# Side-chain chemistry at a minibinder interface with a sigma-70 factor

A protein surface that mixes hydrocarbon with charge poses a double problem: a binder must cover the nonpolar side chains without stranding nearby charged groups away from water. The helical site studied here, on an RNA polymerase sigma-70 factor from Bacillota, was such a surface. All structures and outcomes came from computational prediction, and none was confirmed by experiment.

The target sequence, possibly a single domain of the protein, was: MKLKLFQDNVIHRDPDYFRSLYEKYFLPLTEFAEAIVYDREEAKDIVQDVFFYLWDNAEKIRINKSIKHYLFSSVKHKALNRIRHYRIIDLHNDRIREAYLKAENENLQIYEDRIEKVTKAIDSLPEQMRKVINLRIKNEMKYEEIAEYLKVSVNTVKTHLKRAVKILKSNLASLV

The starting 63-residue minibinder was: MLDKLSPEEREEFYRMIPGMMRYYGFNPDDPEDEEEFLELLEDFTREELREYIEHFRRYLARR

Predicted structure:
Amino acid sequence: MKLKLFQDNVIHRDPDYFRSLYEKYFLPLTEFAEAIVYDREEAKDIVQDVFFYLWDNAEKIRINKSIKHYLFSSVKHKALNRIRHYRIIDLHNDRIREAYLKAENENLQIYEDRIEKVTKAIDSLPEQMRKVINLRIKNEMKYEEIAEYLKVSVNTVKTHLKRAVKILKSNLASLV
Amino acid sequence: MLDKLSPEEREEFYRMIPGMMRYYGFNPDDPEDEEEFLELLEDFTREELREYIEHFRRYLARR
């Protein structure tokens, strides 16, 4: 049955086939991602992103091994990229939180300086990257919601987030 | 790939592989499935792999 859809190692955009893949693999992929990111909602988002990308690019993607391997490999890459970039963002957010607590006791100016640096770094991002990171971080929107709100693909959202985190990491590396 | 782990960690991880594979729907008796599963782990840093093992160990303990 599925071999017909993999003729020439290209996946055809077939809603019934994609639904069957989603039903079969959504839970195992989510469990796999959750073990990497330690957050079930983020794991679900990653898996949804993989299926959206597969659907959007079905006829362009060449499967060299099994579709199972493709799905798990894609989730692995996205989960590892996510946790590595989140650790950078969370580290800077943690530093802001620590500065706030110390400012309550000792030095509010240091807290304000760190907040200003983060704000300036975000404001210096190219417009699309800035919109995406603000929606993700401040509005806590899921990637799919951001994609729909900005009328772009989920991959575009993720590309902008990845680039934004890279720029922020460079601009904020001078924070202690 | 698993050279990042200590010998003891590596041995423990290899003992867990069949169970991990079955949990995710891979066949541990199929050499191609095993190769594909192990390739998934090649991009992990040592710290990421340790955290992953610890997380999965807790899942096994619940079962």
């Amino acid at each position: 049955m599925k071999l017909k859809l993999f003729q020439d190692n290209v996946i055809h955009r077939d809603p019934d086939y994609f639904r069957s893949l989603y039903e079969k693999y959504f839970l195992p992929l989510t469990e796999f991602a959750e073990a990497i990111v330690y957050d079930r909602e983020e794991a679900k988002d990653i898996v949804q992103d993989v299926f959206f990308y597969l659907w959007d690019n079905a006829e362009k993607i060449r499967i060299n091994k099994s579709i199972k391997h493709y799905l798990f490999s894609s989730v692995k890459h996205k989960a590892l990229n996510r946790i590595r970039h989140y650790r950078i963002i969370d580290l800077h957010n943690d530093r802001i939180r620590e500065a706030y607590l110390k400012a309550e006791n000792e030095n509010l100016q240091i807290y304000e300086d760190r907040i200003e640096k983060v704000t300036k770094a975000i404001d210096s991002l190219p417009e699309q990257m800035r919109k995406v990171i603000n929606l993700r971080i401040k509005n806590e929107m899921k990637y799919e919601e951001i994609a729909e709100y900005l009328k772009v693909s989920v991959n575009t959202v993720k590309t902008h987030l990845k680039r934004a985190v890279k720029i922020l990491k460079s601009n904020l590396a001078s924070l202690v | 790939m698993l050279d990042k782990l200590s010998p003891e960690e590596r041995e423990e991880f290899y003992r867990m592989i069949p169970g991990m594979m079955r949990y995710y729907g891979f066949n541990p008796d199929d050499p191609e499935d095993e190769e594909e599963f192990l390739e998934l782990l090649e991009d992990f840093t040592r710290e990421e792999l340790r955290e992953y093992i610890e997380h999965f160990r807790r899942y096994l303990a619940r079962r």

On the target, Phe32, Ala35, Ile36, Phe72 and Leu80 formed a nonpolar patch. Around it lay acidic Glu31 and Glu34, the loop residue Tyr38, and basic Lys65, Lys68, Lys76, Arg84 and Arg87. Each step made one edit to the parent, the best binder up to that point, and was judged against it.

## Step 1: Tyr24 to Trp

Changing Tyr24 to Trp in the binder's first helix decreased predicted affinity. The tyrosine had rested against target Glu31, Phe32 and Phe72, whereas the variant could not be placed with confidence. The larger indole may have been difficult to accommodate there. The parent was retained.

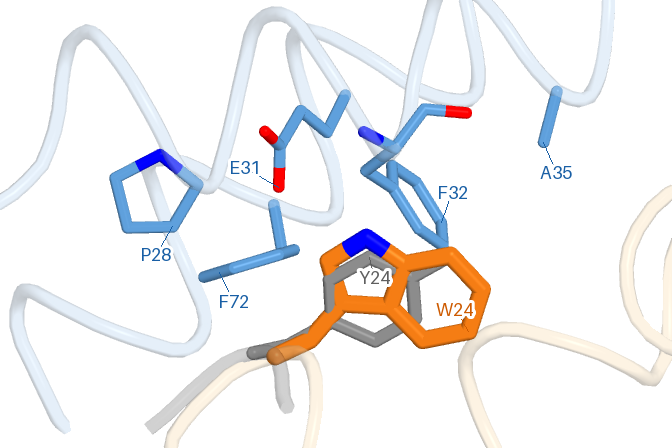
Tyr24 to Trp near target Pro28, Glu31, Phe32, Ala35 and Phe72, with the old side chain gray, the new one orange and target residues blue. Throughout, dashed lines are the polar contacts of just the one model drawn; a bond that most other predictions lack is treated as absent in the text.

## Step 2: Tyr52 to Phe

With Tyr52 changed to Phe in the third helix, predicted affinity rose. Both rings lay against target Phe32, Ala35 and Ile36, so the contacts alone did not explain the gain. A hydroxyl is costly to bury without a partner, and its removal plausibly suited these nonpolar neighbors. This variant became the parent.

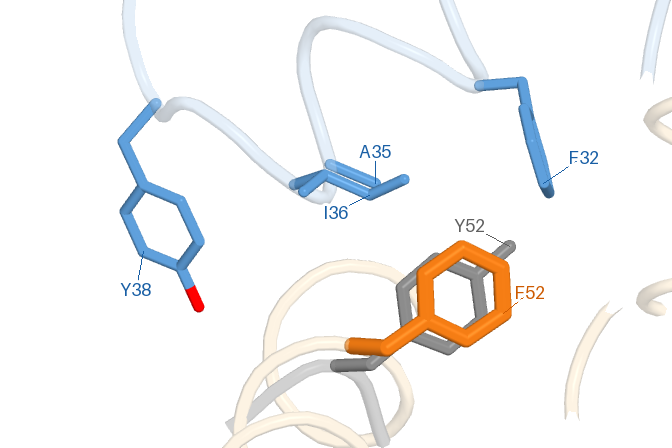
Tyr52 to Phe beside target Phe32, Ala35, Ile36 and Tyr38.

## Step 3: Tyr23 to Lys

The edit of Tyr23 to Lys, in the first helix, brought a large predicted gain. Tyrosine had leaned on target Glu31 and hydrogen-bonded to it; lysine formed a salt bridge instead. A positive charge was probably the better complement to this carboxylate. Elsewhere, binder His55 acquired a backbone hydrogen bond with target Tyr38, which may have contributed. Lys23 was carried forward alongside Phe52.

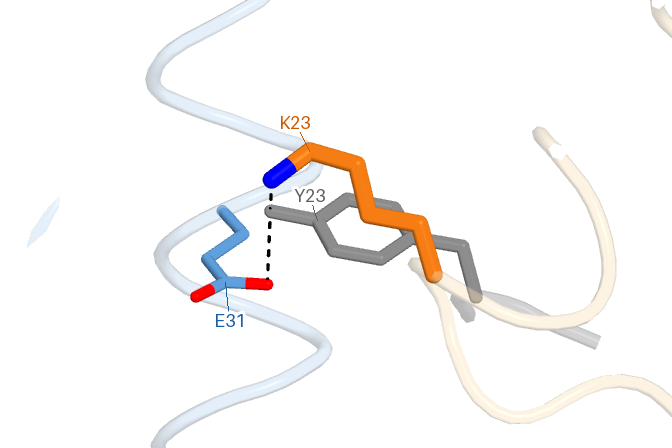
Tyr23 to Lys beside target Glu31.

## Step 4: Leu40 to Tyr

The calculation strongly disfavored Leu40 to Tyr in the second helix. Leucine had nestled among target Phe32, Phe72, Ser73 and Lys76, with a backbone hydrogen bond to that lysine. No reliable binding geometry emerged for the variant, suggesting that a long, rigid, polar-tipped ring fitted the space poorly. Leu40 stayed.

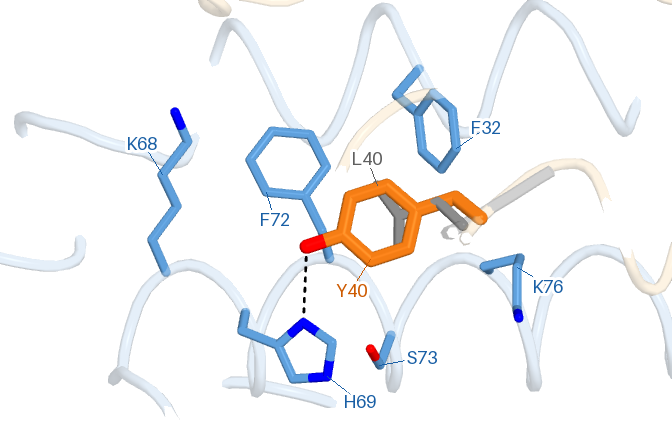
Leu40 to Tyr among target Phe32, Lys68, His69, Phe72, Ser73 and Lys76.

## Step 5: Gly19 to Leu

Predicted affinity fell when Gly19 was changed to Leu in the first helix. Neither residue touched the target consistently, and although binder Lys23 now also packed against target Glu31, the contacts offered no explanation for the loss. The edit was discarded.

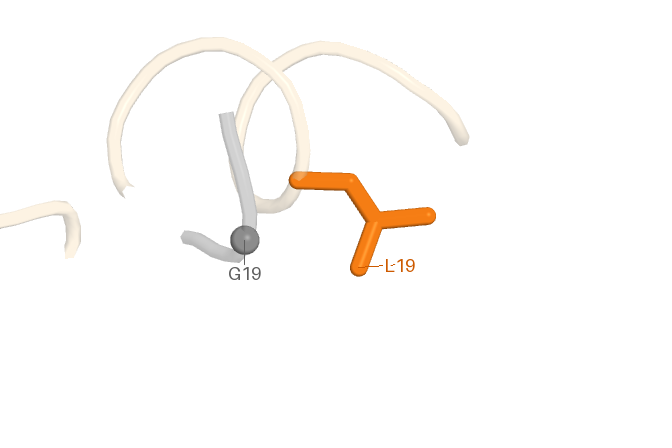
Gly19 to Leu, with no target residue near enough to be drawn.

## Step 6: Phe26 to Leu

The edit of Phe26 to Leu, in the loop after the first helix, left predicted affinity essentially unchanged. Leucine covered target Lys68 and Phe72 as the ring had, although binder Gly25 lost its backbone hydrogen bond to Lys68. Nonpolar bulk apparently mattered more here than aromaticity. The parent kept Phe26.

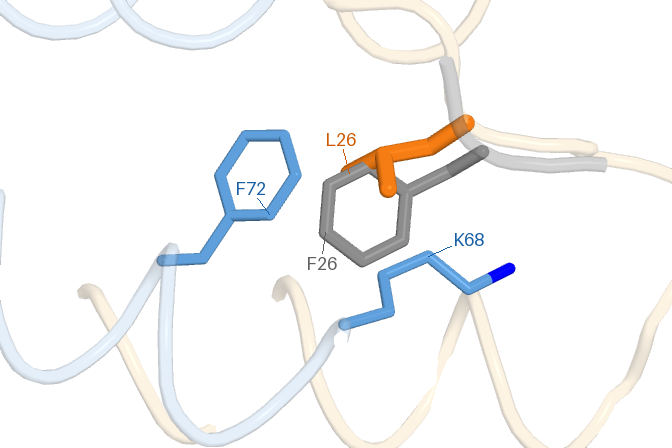
Phe26 to Leu against target Lys68 and Phe72.

## Step 7: Glu39 to Asp

Shortening Glu39 to Asp in the second helix made no appreciable difference to the calculation. Either acid formed a salt bridge with target Lys65, whose flexible side chain and loop location could presumably absorb the change in reach. Glu39 remained.

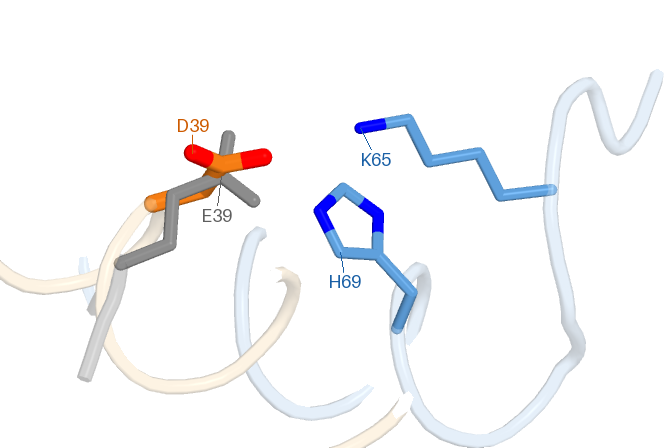
Glu39 to Asp near target Lys65 and His69.

## Step 8: Phe44 to Leu

With Phe44 changed to Leu, in the loop between the second and third helices, the binder was predicted to bind much more weakly. The ring had spanned target Ile36, Lys76 and Leu80, but leucine reached only Leu80, and binder Glu48 lost its own packing on that residue. Hydrophobicity without the ring's breadth seemed insufficient, and the edit was dropped.

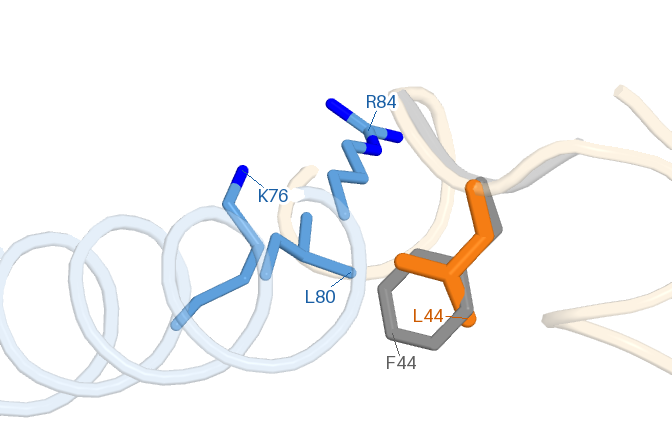
Phe44 to Leu near target Lys76, Leu80 and Arg84, with the old binder superimposed on the new pose.

## Step 9: Phe44 to Gln

Changing Phe44 to Gln caused a large predicted loss. Where phenylalanine had packed on target Ile36, Lys76 and Leu80, the glutamine variant yielded no trustworthy arrangement of the complex. A flexible polar amide was probably a poor substitute for a flat hydrocarbon surface. The parent was unchanged.

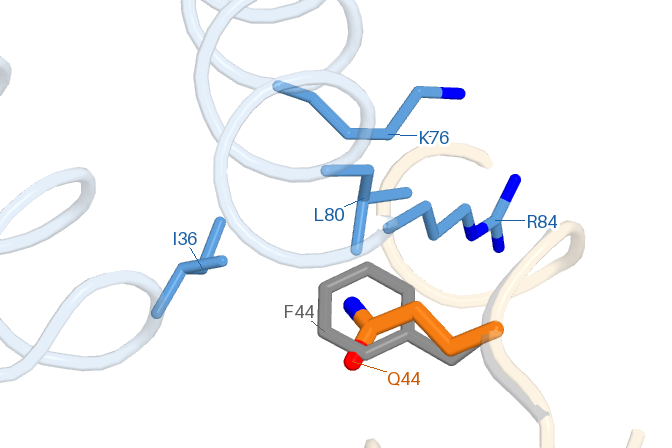
Phe44 to Gln near target Ile36, Lys76, Leu80 and Arg84, with the variant superimposed on the earlier design's pose.

## Step 10: Phe44 to Tyr

For Phe44 to Tyr, predicted affinity decreased sharply. The ring still met target Lys76 and Leu80 but no longer Ile36. Binder Glu48 also lost contact with target Ile83, binder Phe52 with Ile36, and binder His55 its backbone hydrogen bond with Tyr38. Accommodating the hydroxyl may have shifted the third helix. Taken together, the variants implied a need for both the shape and the nonpolar character of Phe44, which was kept.

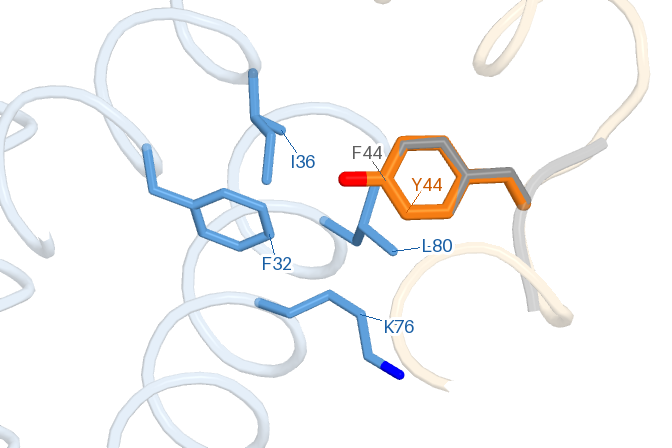
Phe44 to Tyr near target Phe32, Ile36, Lys76 and Leu80, with the old binder superimposed on the new pose.

## Step 11: Glu54 to Tyr

The edit of Glu54 to Tyr in the third helix was disfavored by the calculation. Both side chains merely grazed target Tyr38, so the ring added little packing. Meanwhile, neighboring binder His55 lost its backbone hydrogen bond to Tyr38, a possible source of the decline. Glu54 was retained.

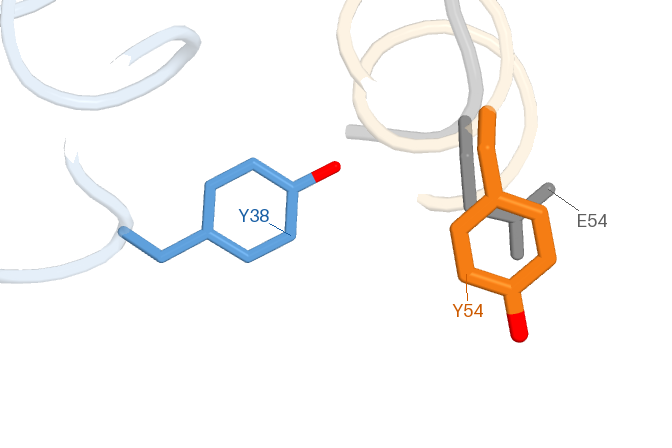
Glu54 to Tyr near target Tyr38.

## Step 12: Glu36 to Met

Predicted affinity increased with Glu36 to Met in the binder's second helix. In the parent, glutamate had packed on target His69 without forming a salt bridge. Methionine kept that contact and extended to target Lys68. Lysine's stem is hydrocarbon, and a flexible nonpolar side chain could plausibly cover it without the cost of stripping water from a carboxylate. Met36 joined Lys23 and Phe52 in the new parent.

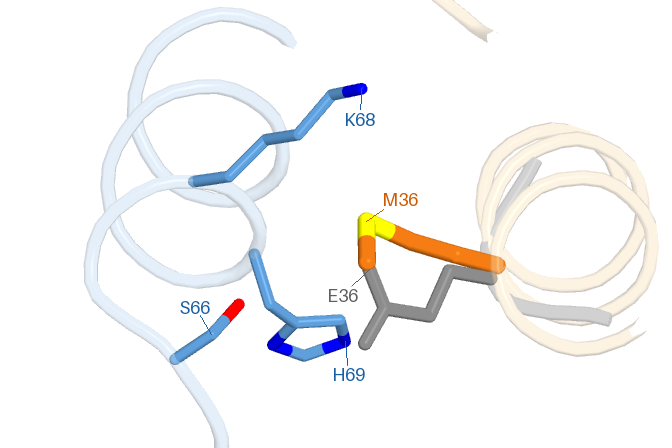
Glu36 to Met near target Ser66, Lys68 and His69.

## Step 13: Asp43 to Gln

Changing Asp43 to Gln, in the loop after the second helix, produced a predicted loss. Aspartate had both packed and formed a salt bridge with target Lys76. Glutamine did neither, preserving only the backbone hydrogen bond with target Arg84. The negative charge therefore appeared useful, though side-chain length had also changed. Asp43 stayed.

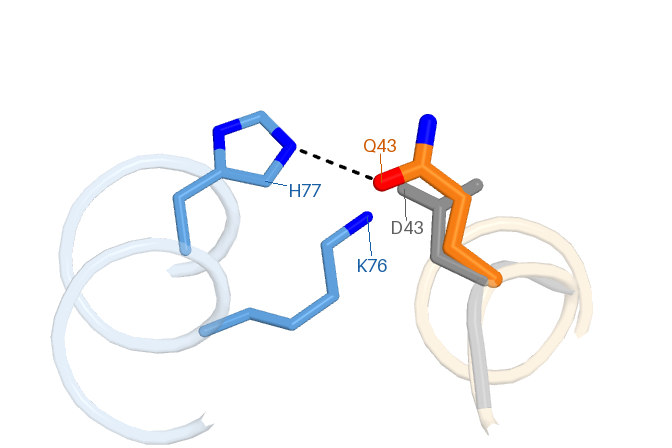
Asp43 to Gln near target Lys76 and His77, with the old binder superimposed on the new pose.

## Step 14: His55 to Ser

The variant with His55 changed to Ser, in the third helix, was predicted to bind more weakly. Serine still touched target Ala35 and Tyr38, but the backbone hydrogen bond to Tyr38 disappeared. A small side chain may have supported this edge of the interface less well than a ring. The edit was not adopted.

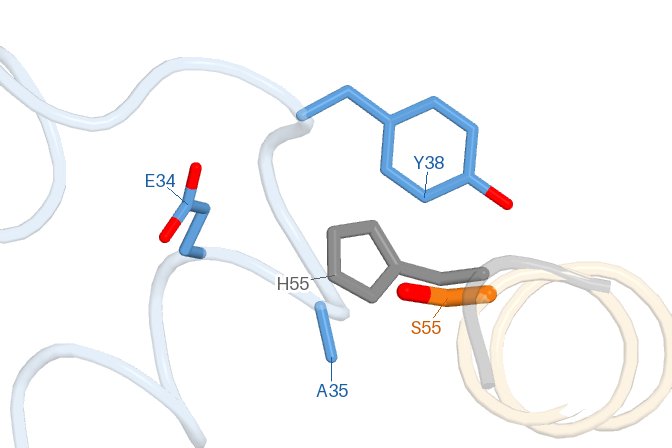
His55 to Ser beside target Glu34, Ala35 and Tyr38.

## Step 15: His55 to Tyr

Predicted affinity held roughly steady for His55 to Tyr. Tyrosine preserved the packing on target Ala35 and Tyr38 and the backbone hydrogen bond, while adding packing and a hydrogen bond with target Glu34. Either ring seemed adequate, and the new polar contact may only have replaced interactions with water. The parent kept His55.

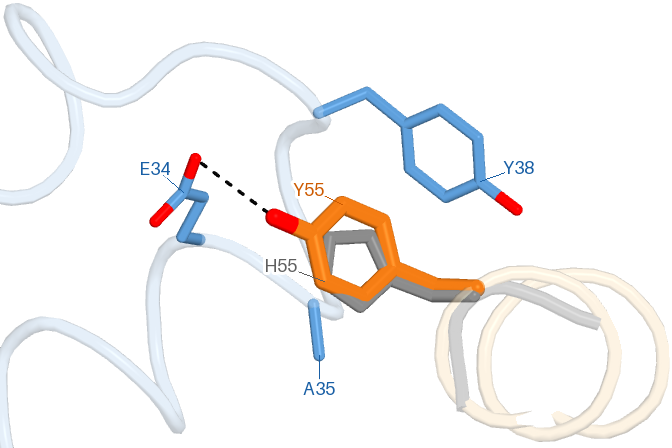
His55 to Tyr beside target Glu34, Ala35 and Tyr38.

## Step 16: Glu48 to Asp

When Glu48 was shortened to Asp in the third helix, predicted affinity fell steeply. The salt bridges to target Arg84 and Arg87 persisted, as did packing on Leu80, but contact with Ile83 was lost. Charge alone was apparently not enough: glutamate's extra methylene may have supplied both nonpolar contact and better reach to the arginines. Glu48 remained.

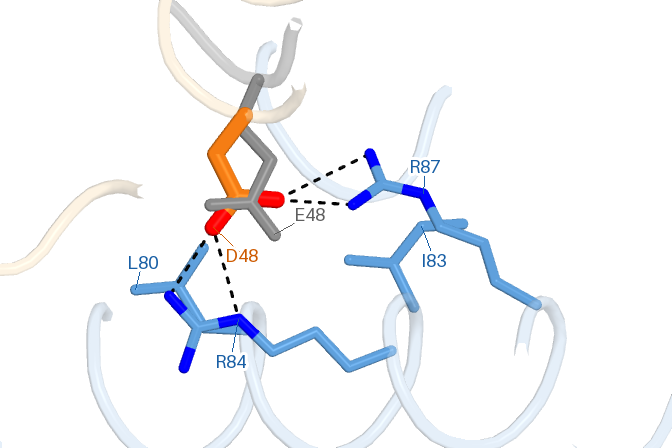
Glu48 to Asp among target Leu80, Ile83, Arg84 and Arg87.

## Step 17: Leu40 to Thr

The edit of Leu40 to Thr incurred a large predicted loss. In this parent, leucine lay against target Phe72, Ser73 and Lys76; threonine exchanged Ser73 for Phe32 and kept the others. That exchange hardly explained so large an effect, but a shorter, partly polar side chain probably filled the space less completely. The variant was set aside.

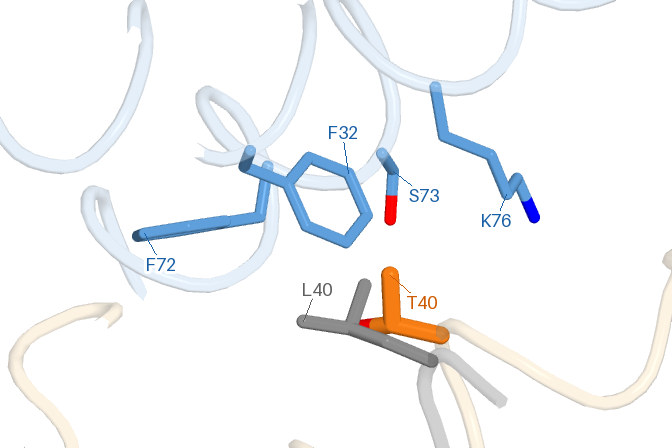
Leu40 to Thr among target Phe32, Phe72, Ser73 and Lys76.

## Step 18: Leu40 to Asp

With Leu40 changed to Asp, the binder was predicted to bind far more weakly. Aspartate stayed against target Lys76 and formed a salt bridge with it, but gave up Phe72 and Ser73. The ion pair presumably could not repay the lost packing and the desolvation of a charge. Like tyrosine and threonine, aspartate departed from leucine in both shape and polarity, and Leu40 was kept.

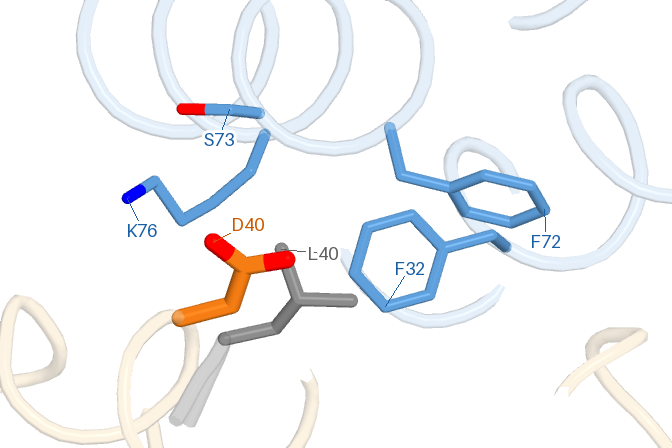
Leu40 to Asp among target Phe32, Phe72, Ser73 and Lys76.

## The resulting design

The best design came from step 12 and combined Tyr23 to Lys, Glu36 to Met and Tyr52 to Phe. Its interface was modelled with confidence, and its predicted affinity was far above that of the starting binder.

Its sequence was: MLDKLSPEEREEFYRMIPGMMRKYGFNPDDPEDEEMFLELLEDFTREELREFIEHFRRYLARR

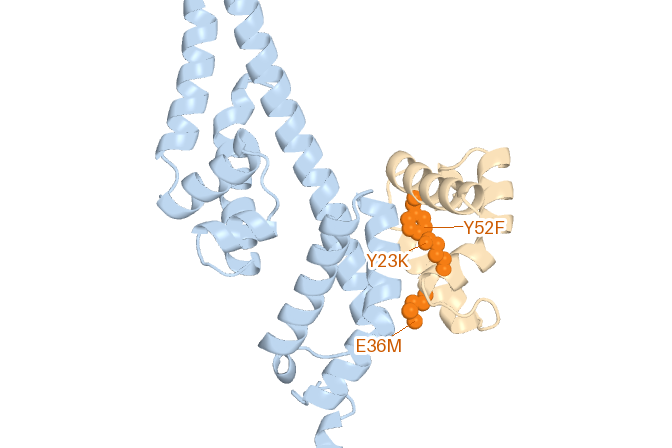
The whole final complex, with the target pale blue, the binder pale orange and side chains differing from the start as orange spheres.

## What the predictions favored at this site

At the center, the predictions favored closely fitted nonpolar side chains on the binder: Leu40 against target Phe72, Ser73 and Lys76; Phe44 across Ile36, Lys76 and Leu80; and Phe52 on Phe32, Ala35 and Ile36. Tyrosine was preferred to tryptophan at binder position 24, and methionine to glutamate at position 36, beside target Lys68 and His69.

Around this core, they favored complementary charges with suitable reach: binder Lys23 for target Glu31, binder Asp43 for Lys76, and binder Glu48 for Arg84 and Arg87. Other binder positions were more permissive, accepting Phe or Leu at 26, Glu or Asp at 39, and His or Tyr at 55.

The calculations argued against hydroxyl-bearing rings at binder positions 40, 44 and 52, smaller or polar replacements at 40 and 44, shortening Glu48 or His55, and neutralizing Asp43. They also disfavored added bulk at positions 19 and 54, which had little or no contact with the target. Above all, a new salt bridge did not compensate, in these predictions, for giving up nonpolar packing in the core.